Side chain by side chain: a minibinder against MlaB

The target is MlaB from Nevskiaceae, the STAS domain component of the Mla transporter, which maintains outer membrane lipid asymmetry. The binding site is mostly helical, with aromatic and aliphatic side chains set among a few polar and charged ones.

The target sequence is: MNALEGPLSFATASAWFAQAEALSRAGQLSLAKVAQCDSAGLALLLELKRRAQRAQQPLHFTDVPQQLRELSGFFGLDRALGF

The starting minibinder, 64 residues long, is: SYEEMSPEERDRRARERLRYIQRRYGFDPEELLSYFAIAFLRGGLPPEEAAAEAFRTLERERRQ

Backbone model:
Amino acid sequence: MNALEGPLSFATASAWFAQAEALSRAGQLSLAKVAQCDSAGLALLLELKRRAQRAQQPLHFTDVPQQLRELSGFFGLDRALGF
Amino acid sequence: SYEEMSPEERDRRARERLRYIQRRYGFDPEELLSYFAIAFLRGGLPPEEAAAEAFRTLERERRQ
Repeated sequence: MNALEGPLSFATASAWFAQAEALSRAGQLSLAKVAQCDSAGLALLLELKRRAQRAQQPLHFTDVPQQLRELSGFFGLDRALGF
Repeated sequence: SYEEMSPEERDRRARERLRYIQRRYGFDPEELLSYFAIAFLRGGLPPEEAAAEAFRTLERERRQ
């Protein structure tokens, strides 16, 4: 699976987090189909990135929606997330 | 009660609290959001409480 989709929110982040090991090893994940993202979604993406870094298998996010870029900028996480 | 607050309002409050902590105490945003993620995703804390837990953790680390 090389993409996330739908809402990345408090309601859905736990389901994606259950797959964190596999997602963190994807090398590249497209965010083109992410419908909306809140703080929980951003935290999920950060955890995936950190998990990949610990495994020395870089993870890159592609097709980042503008709403997610704005949220990342709000927290100052563009560099950490590679946006 | 505040536990009946909408998901959007809870996220807004958590986001504002995290930003306040980041600016007021100078914590690294990656570390702050990582402890927030742990408190929320693993610990099951509501968003605002997860932000408070992240703060307490970083505050303890800074004072050691």

The binder's first helix meets the target at D38 and S39 and lies against its F74 and F75. The second helix spans target residues including F10, F17, A43, E47 and R50, while the third rests the binder's P47 on target F10.

All structures and outcomes here are computed, and none has been checked by experiment. Each candidate is made from, and compared with, the best design so far, called the incumbent.

What does I38→Y do in the binder's second helix? Predicted binding stays about the same, and the start remains the incumbent. Isoleucine has no lasting contact with the target, whereas tyrosine leans on target E47. Meanwhile binder R42 loses both its salt bridge to E47 and its proximity to the like-charged target R54, so gains and losses may cancel.

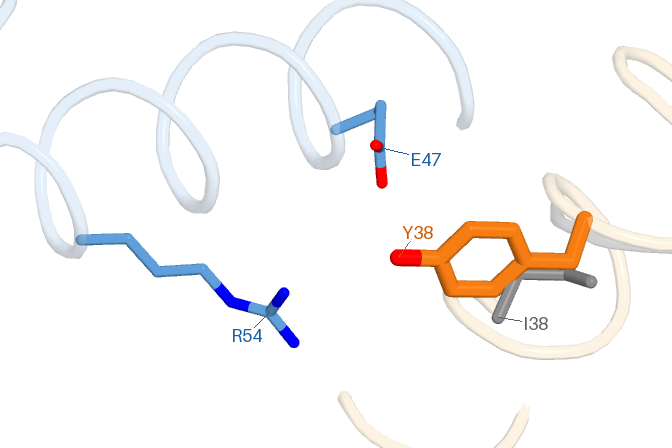
I38→Y beside target E47 and R54, with the old side chain in gray, the new one in orange and the target's residues in blue. Only one of the repeated predictions is pictured each time, with dashes for its possible hydrogen bonds; the text counts only contacts that most of the models share.

How does S34→V fare, a turn earlier in that helix? It is a poorer predicted binder. Serine touches target R50 and hydrogen bonds to it. The candidate cannot be placed reliably on the target, but valine has no hydroxyl for that bond, which is a plausible reason for the decline.

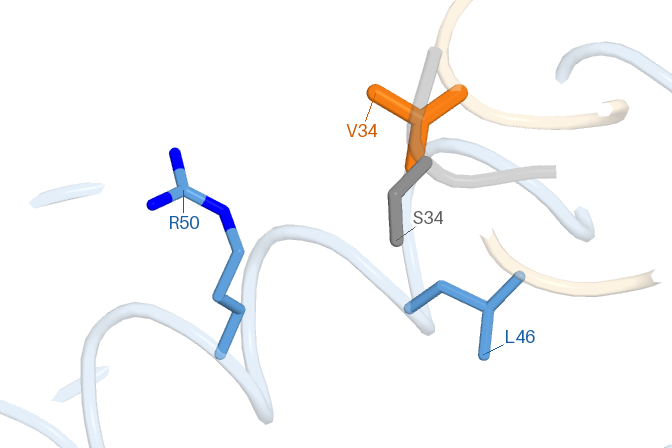
S34→V with target L46 and R50.

What happens with R15→V + F36→L + A37→L, spread over the first two helices? The modelled interaction gets much weaker. In the incumbent, R15 lies against target F74 and F75, F36 against target S39 and A43, and A37 against A43 as well. With the changes arriving together and no dependable structure, the loss cannot be assigned to any one of them.

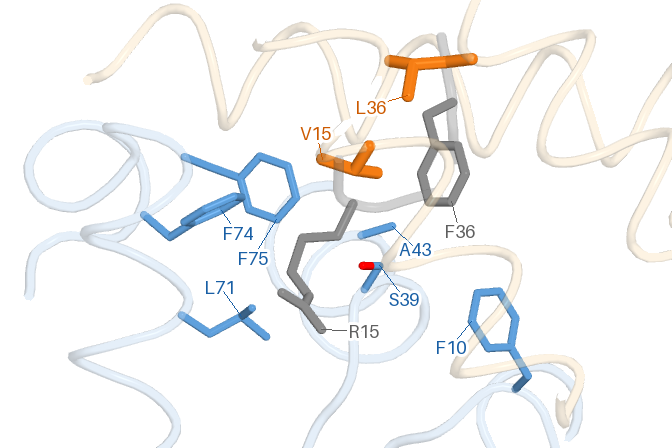
F36→L and R15→V superimposed on the incumbent's pose, with target F10, S39, A43, F74 and F75.

Does reversing a charge in the second helix, with R42→E, matter? The calculation is essentially indifferent. Arginine forms a salt bridge with target E47 but sits near the target's positive R51 and R54. Glutamate pairs with R51 instead and keeps the contact with target F17. This patch offers a partner for either charge, which may explain the tie.

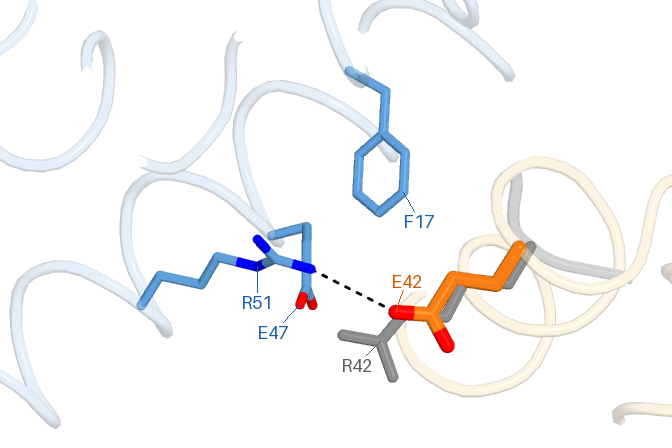
R42→E among target F17, E47 and R51.

What about Q22→Y in the first helix? This change is computed to be unfavorable. Glutamine hydrogen bonds to the backbone of target F75. A stiff, bulky tyrosine may be unable to reproduce that geometry, although its own position is too uncertain to tell.

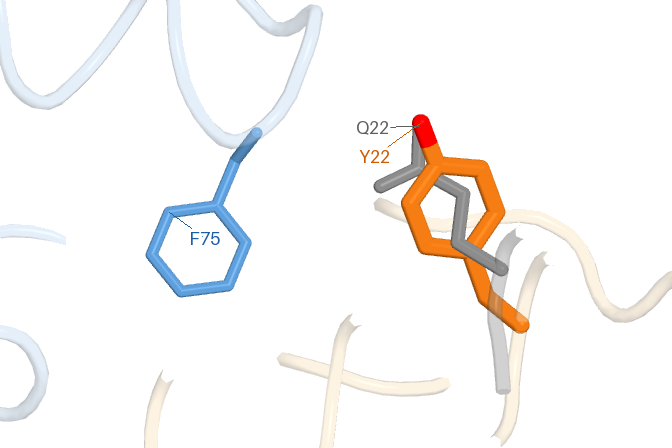
Q22→Y next to target F75.

How does the first helix respond to L18→P? The candidate is expected to be a far weaker binder. Leucine makes a hydrophobic contact with target F75. Proline lacks both leucine's reach and the backbone NH that a helix uses for hydrogen bonding, so it could harm contact and helix alike. No trustworthy model of the complex separates those effects.

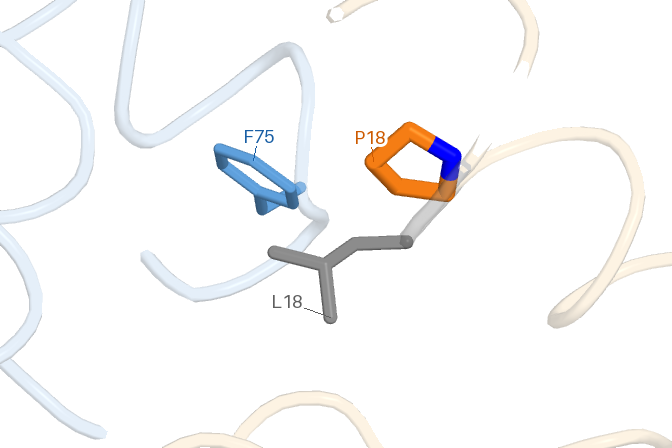
L18→P overlaid on the incumbent's pose, beside target F75.

What does L41→F bring to the second helix? The modelled interaction is about as strong as before, and the incumbent stays. Leucine fits against target A13, F17 and L44. Phenylalanine keeps those partners and also reaches target S14 and A43, but binder F36 loses its contact with target S39. This mostly hydrophobic patch seems to have room for the ring, with the added contact perhaps offset by the loss nearby.

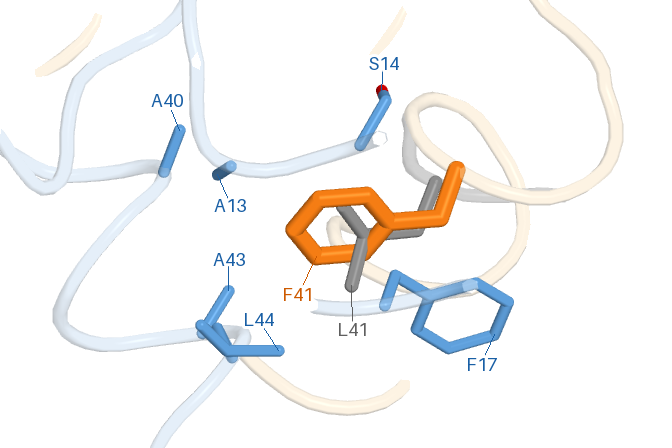
L41→F among target A13, S14, F17, A40, A43 and L44.

Where does R15→Q + P29→V + A37→V land? It is strongly disfavored by the calculation. The changes replace R15, which covers target F74 and F75, and A37, which meets target A43, along with P29, a second-helix residue that only grazes target F75, G76 and L77. The new arrangement is unresolved, as is each change's share of the loss.

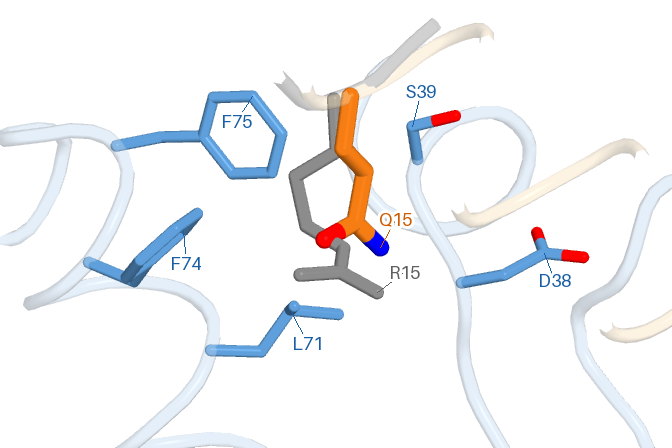
R15→Q with target D38, S39, L71, F74 and F75.

What comes of D11→L + L18→A + S34→A? The result is a much poorer predicted binder. In the incumbent, first-helix D11 hydrogen bonds to target S39, L18 touches target F75, and S34 bonds to target R50. The replacements remove polar groups and shorten a hydrophobic side chain. Any of these could matter, and there is no reliable pose to consult.

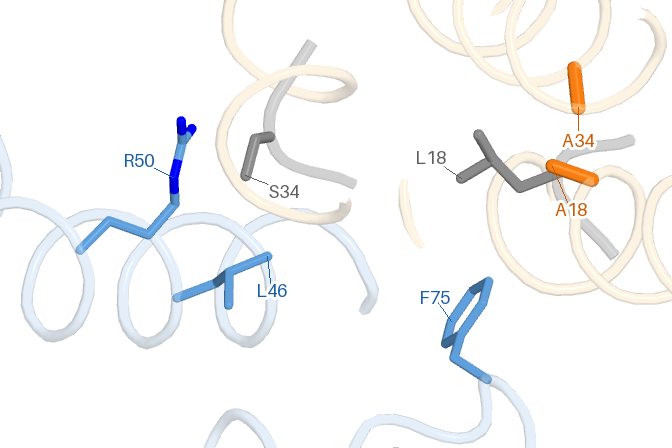
S34→A and L18→A mapped onto the incumbent's pose, with target L46, R50 and F75.

And Q22→S + E30→L + F36→L? The modelled interaction weakens sharply. Q22 reaches the backbone of target F75, second-helix E30 rests on target L46 and A80, and F36 covers target S39 and A43. Shorter side chains at binder positions 22 and 36 might fall short of their partners, but the candidate's placement is uncertain and no single cause is isolated.

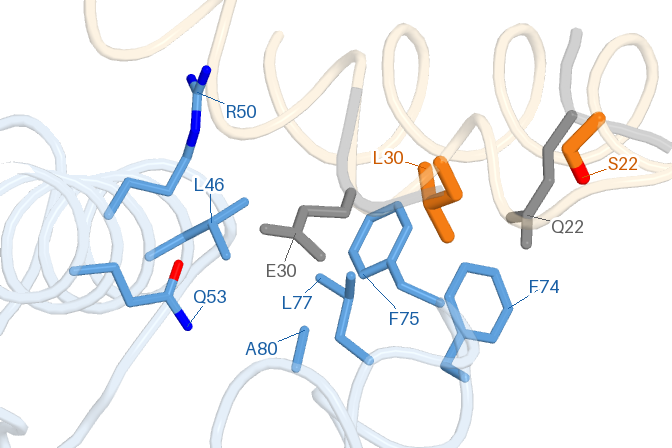
E30→L and Q22→S set on the incumbent's pose, near target L46, R50, F75, L77 and A80.

What does D11→A do by itself? It is computed to be highly unfavorable. Aspartate sits against the target's like-charged D38, which looks like a liability, but it also hydrogen bonds to the side chain and backbone of target S39. Alanine's methyl group can do neither. Although the new complex is poorly defined, the result suggests that these bonds outweigh any repulsion.

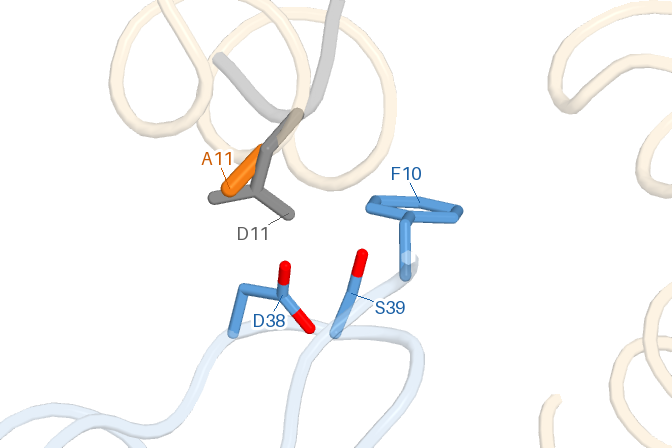
D11→A near target F10, D38 and S39.

How does F36→L perform alone? This candidate is expected to bind far more weakly. Phenylalanine lays a broad ring on target S39 and A43, and the smaller, branched leucine probably covers them less well, though the prediction does not settle where it sits. This change suffices for a large loss, which does not clear the changes that accompany it in earlier candidates.

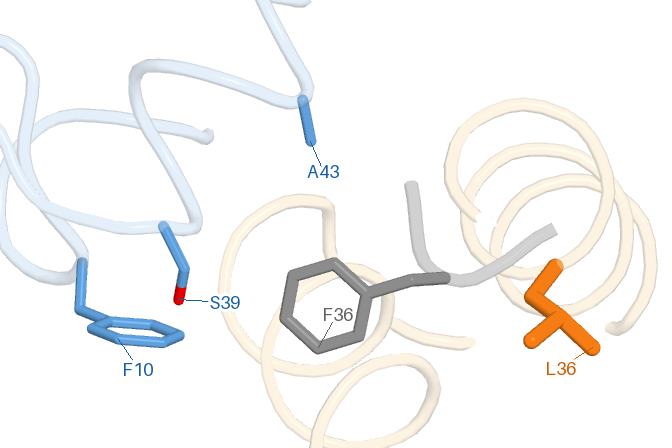
F36→L with target F10, S39 and A43.

What is the effect of R19→D, a charge reversal in the first helix? The calculation disfavors it. Arginine lies against target F74, and its long side chain suits an aromatic surface. Aspartate is short, negative and less comfortable in a helix. Without a credible pose, any of these properties remains a possible cause.

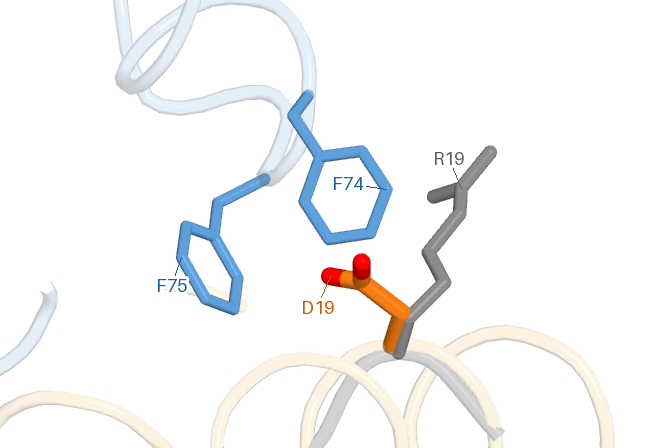
R19→D superimposed on the incumbent's pose, beside target F74 and F75.

How about D11→L with nothing else changed? It makes a far poorer predicted binder, with no well-defined position on the target. Leucine is closer to aspartate in size than alanine is, yet its side chain is equally unable to hydrogen bond to target S39. Together, the two replacements suggest that this position needs polar chemistry and that bulk is no substitute.

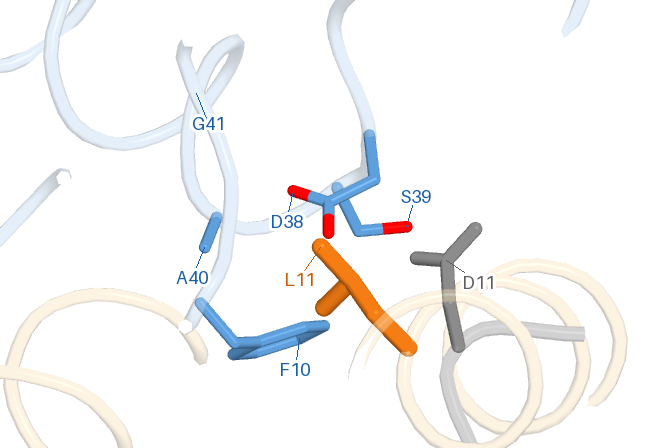
D11→L overlaid on the incumbent's pose, with target F10, D38, S39, A40 and G41.

What follows from Q22→M + F36→I + L41→W? The combination is heavily disfavored by the calculation. It removes the amide that bonds to the backbone of target F75 and the ring over target S39 and A43. It also puts a large indole where second-helix L41 fits against target A13, F17 and L44. Lost contacts and crowding are both possible, but the modelled complex is too uncertain to distinguish them.

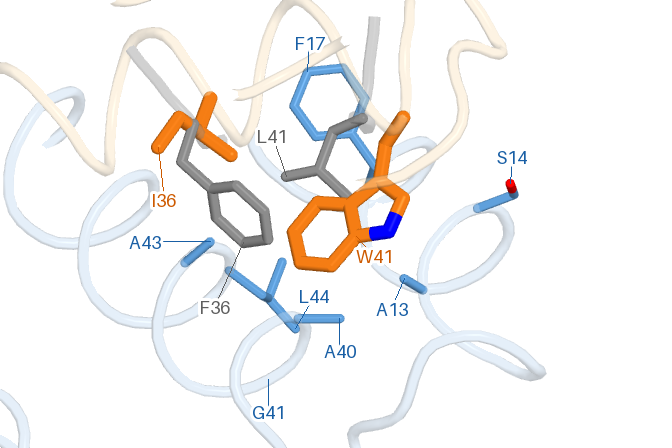
L41→W and F36→I with target A13, S14, F17, A40, A43 and L44.

What does A37→L do on its own? It gives a better predicted binder and becomes the incumbent. Alanine touches only target A43, while leucine also reaches target F17 and E47, probably filling space that a methyl group leaves open. Its neighbors adjust: binder L41 picks up target S14, while binder S34, F36 and F40 stop packing against target R50, A43 and A40, respectively. The same change appears in an earlier, much poorer combination, which shows how little a group's outcome says about each member.

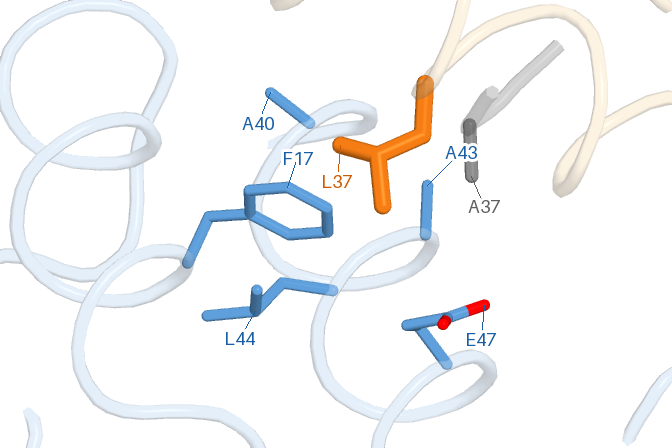
A37→L among target F17, A40, A43, L44 and E47.

How does I38→Y fare with L37 in place? The modelled interaction gets stronger, and this candidate takes over as the incumbent. Where isoleucine has no consistent partner, tyrosine lies against target F17 and E47 and hydrogen bonds to target E47 and R51, although binder L37 gives up its contact with F17. Since this change is neutral in the starting design, L37 seems to create a setting in which the ring and its hydroxyl can both engage.

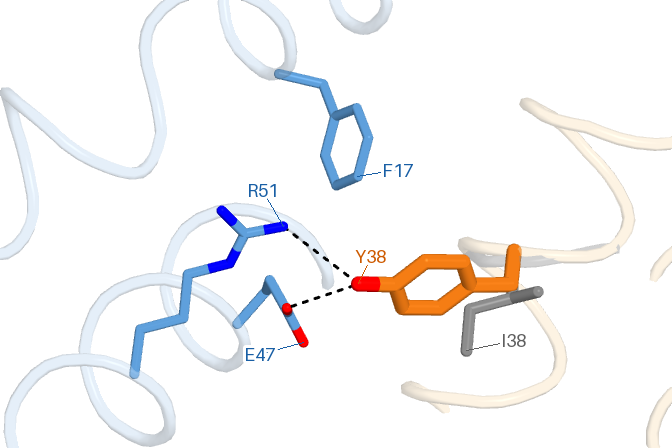
I38→Y with target F17, E47 and R51.

What if the same position then undergoes Y38→N? The candidate is expected to be a weaker binder, so the incumbent keeps its tyrosine. Asparagine holds none of the ring's contacts with target F17, E47 or R51. It can form hydrogen bonds, but is presumably too short to make them here.

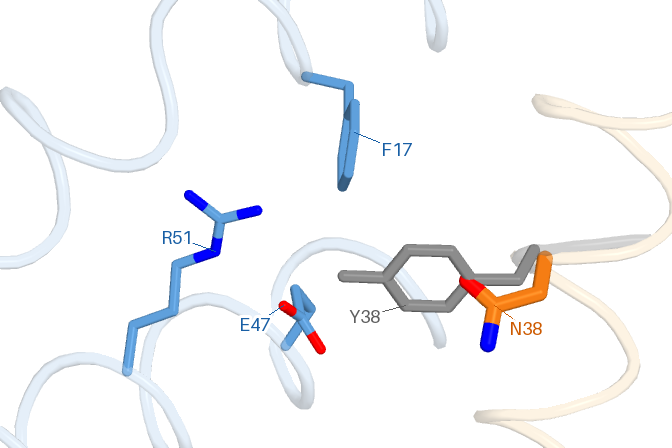
Y38→N with target F17, E47 and R51.

What happens with P29→V + Y38→R + F40→I, all in the second helix? The set is favored by the calculation and becomes the incumbent. Proline at this stage touches target L77, and valine extends that contact to target F75. Isoleucine keeps phenylalanine's contact with target F10, while arginine loses tyrosine's interactions and finds no stable partner. Elsewhere, binder F36 trades target F10 for target A40, binder L33 leaves target L77, and binder Q22 loses its bond to the F75 backbone. Added hydrophobic contact at V29 may help, but the contacts do not clearly explain the gain, and no change can be credited alone.

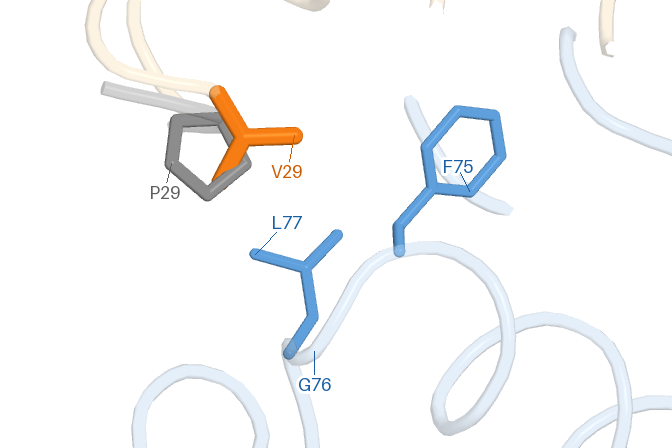
P29→V beside target F75, G76 and L77.

That candidate ranks highest in the series. It differs from the start by P29→V + A37→L + I38→R + F40→I and is a far better predicted binder, with a confidently modelled interface.

Its sequence is: SYEEMSPEERDRRARERLRYIQRRYGFDVEELLSYFLRAILRGGLPPEEAAAEAFRTLERERRQ

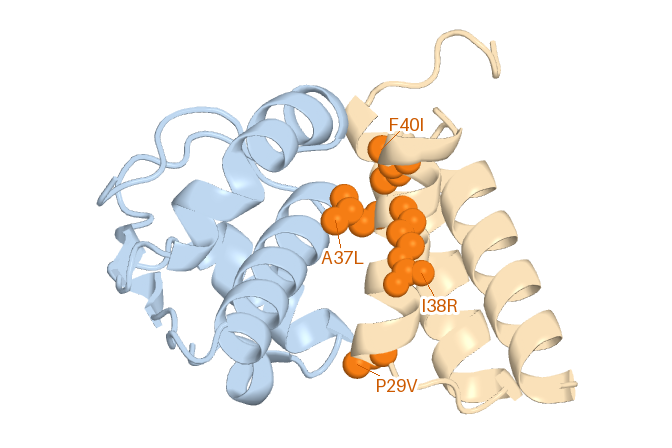
The whole final complex, with the target in pale blue, the binder in pale orange and the side chains that differ from the start as orange spheres.

The predictions favor a binder that pairs a polar anchor with broad coverage of the target's hydrophobic surface. In the first helix, the anchor is D11, hydrogen bonded to target S39 despite the neighboring negative charge. The long side chains of binder R15, L18 and R19 cover target F74 and F75, with R15 also reaching target L71 and R19 bonding to the F74 backbone.

In the second helix, the favored design sets V29, E30 and L33 against the target patch formed by L46, F75 and L77. It has an aromatic ring at position 36 over target S39 and A40, and leucine in preference to alanine at 37, against target A43, L44 and E47. Binder L41 meets target A13, S14 and F17, while binder I40 and third-helix P47 share target F10. There appears to be latitude at binder position 41, for leucine or phenylalanine, and at 42, for either charge. Position 38 depends on context: tyrosine is favored over isoleucine and asparagine alongside L37, yet the top design does without its contacts.

The predictions argue against nonpolar replacements for binder D11, proline at 18, aspartate at 19, tyrosine at 22, valine at 34 and leucine at 36. They favor keeping the hydrogen bonds to target S39 and the aromatic ring beside it, with well-fitted hydrophobic side chains along the second helix.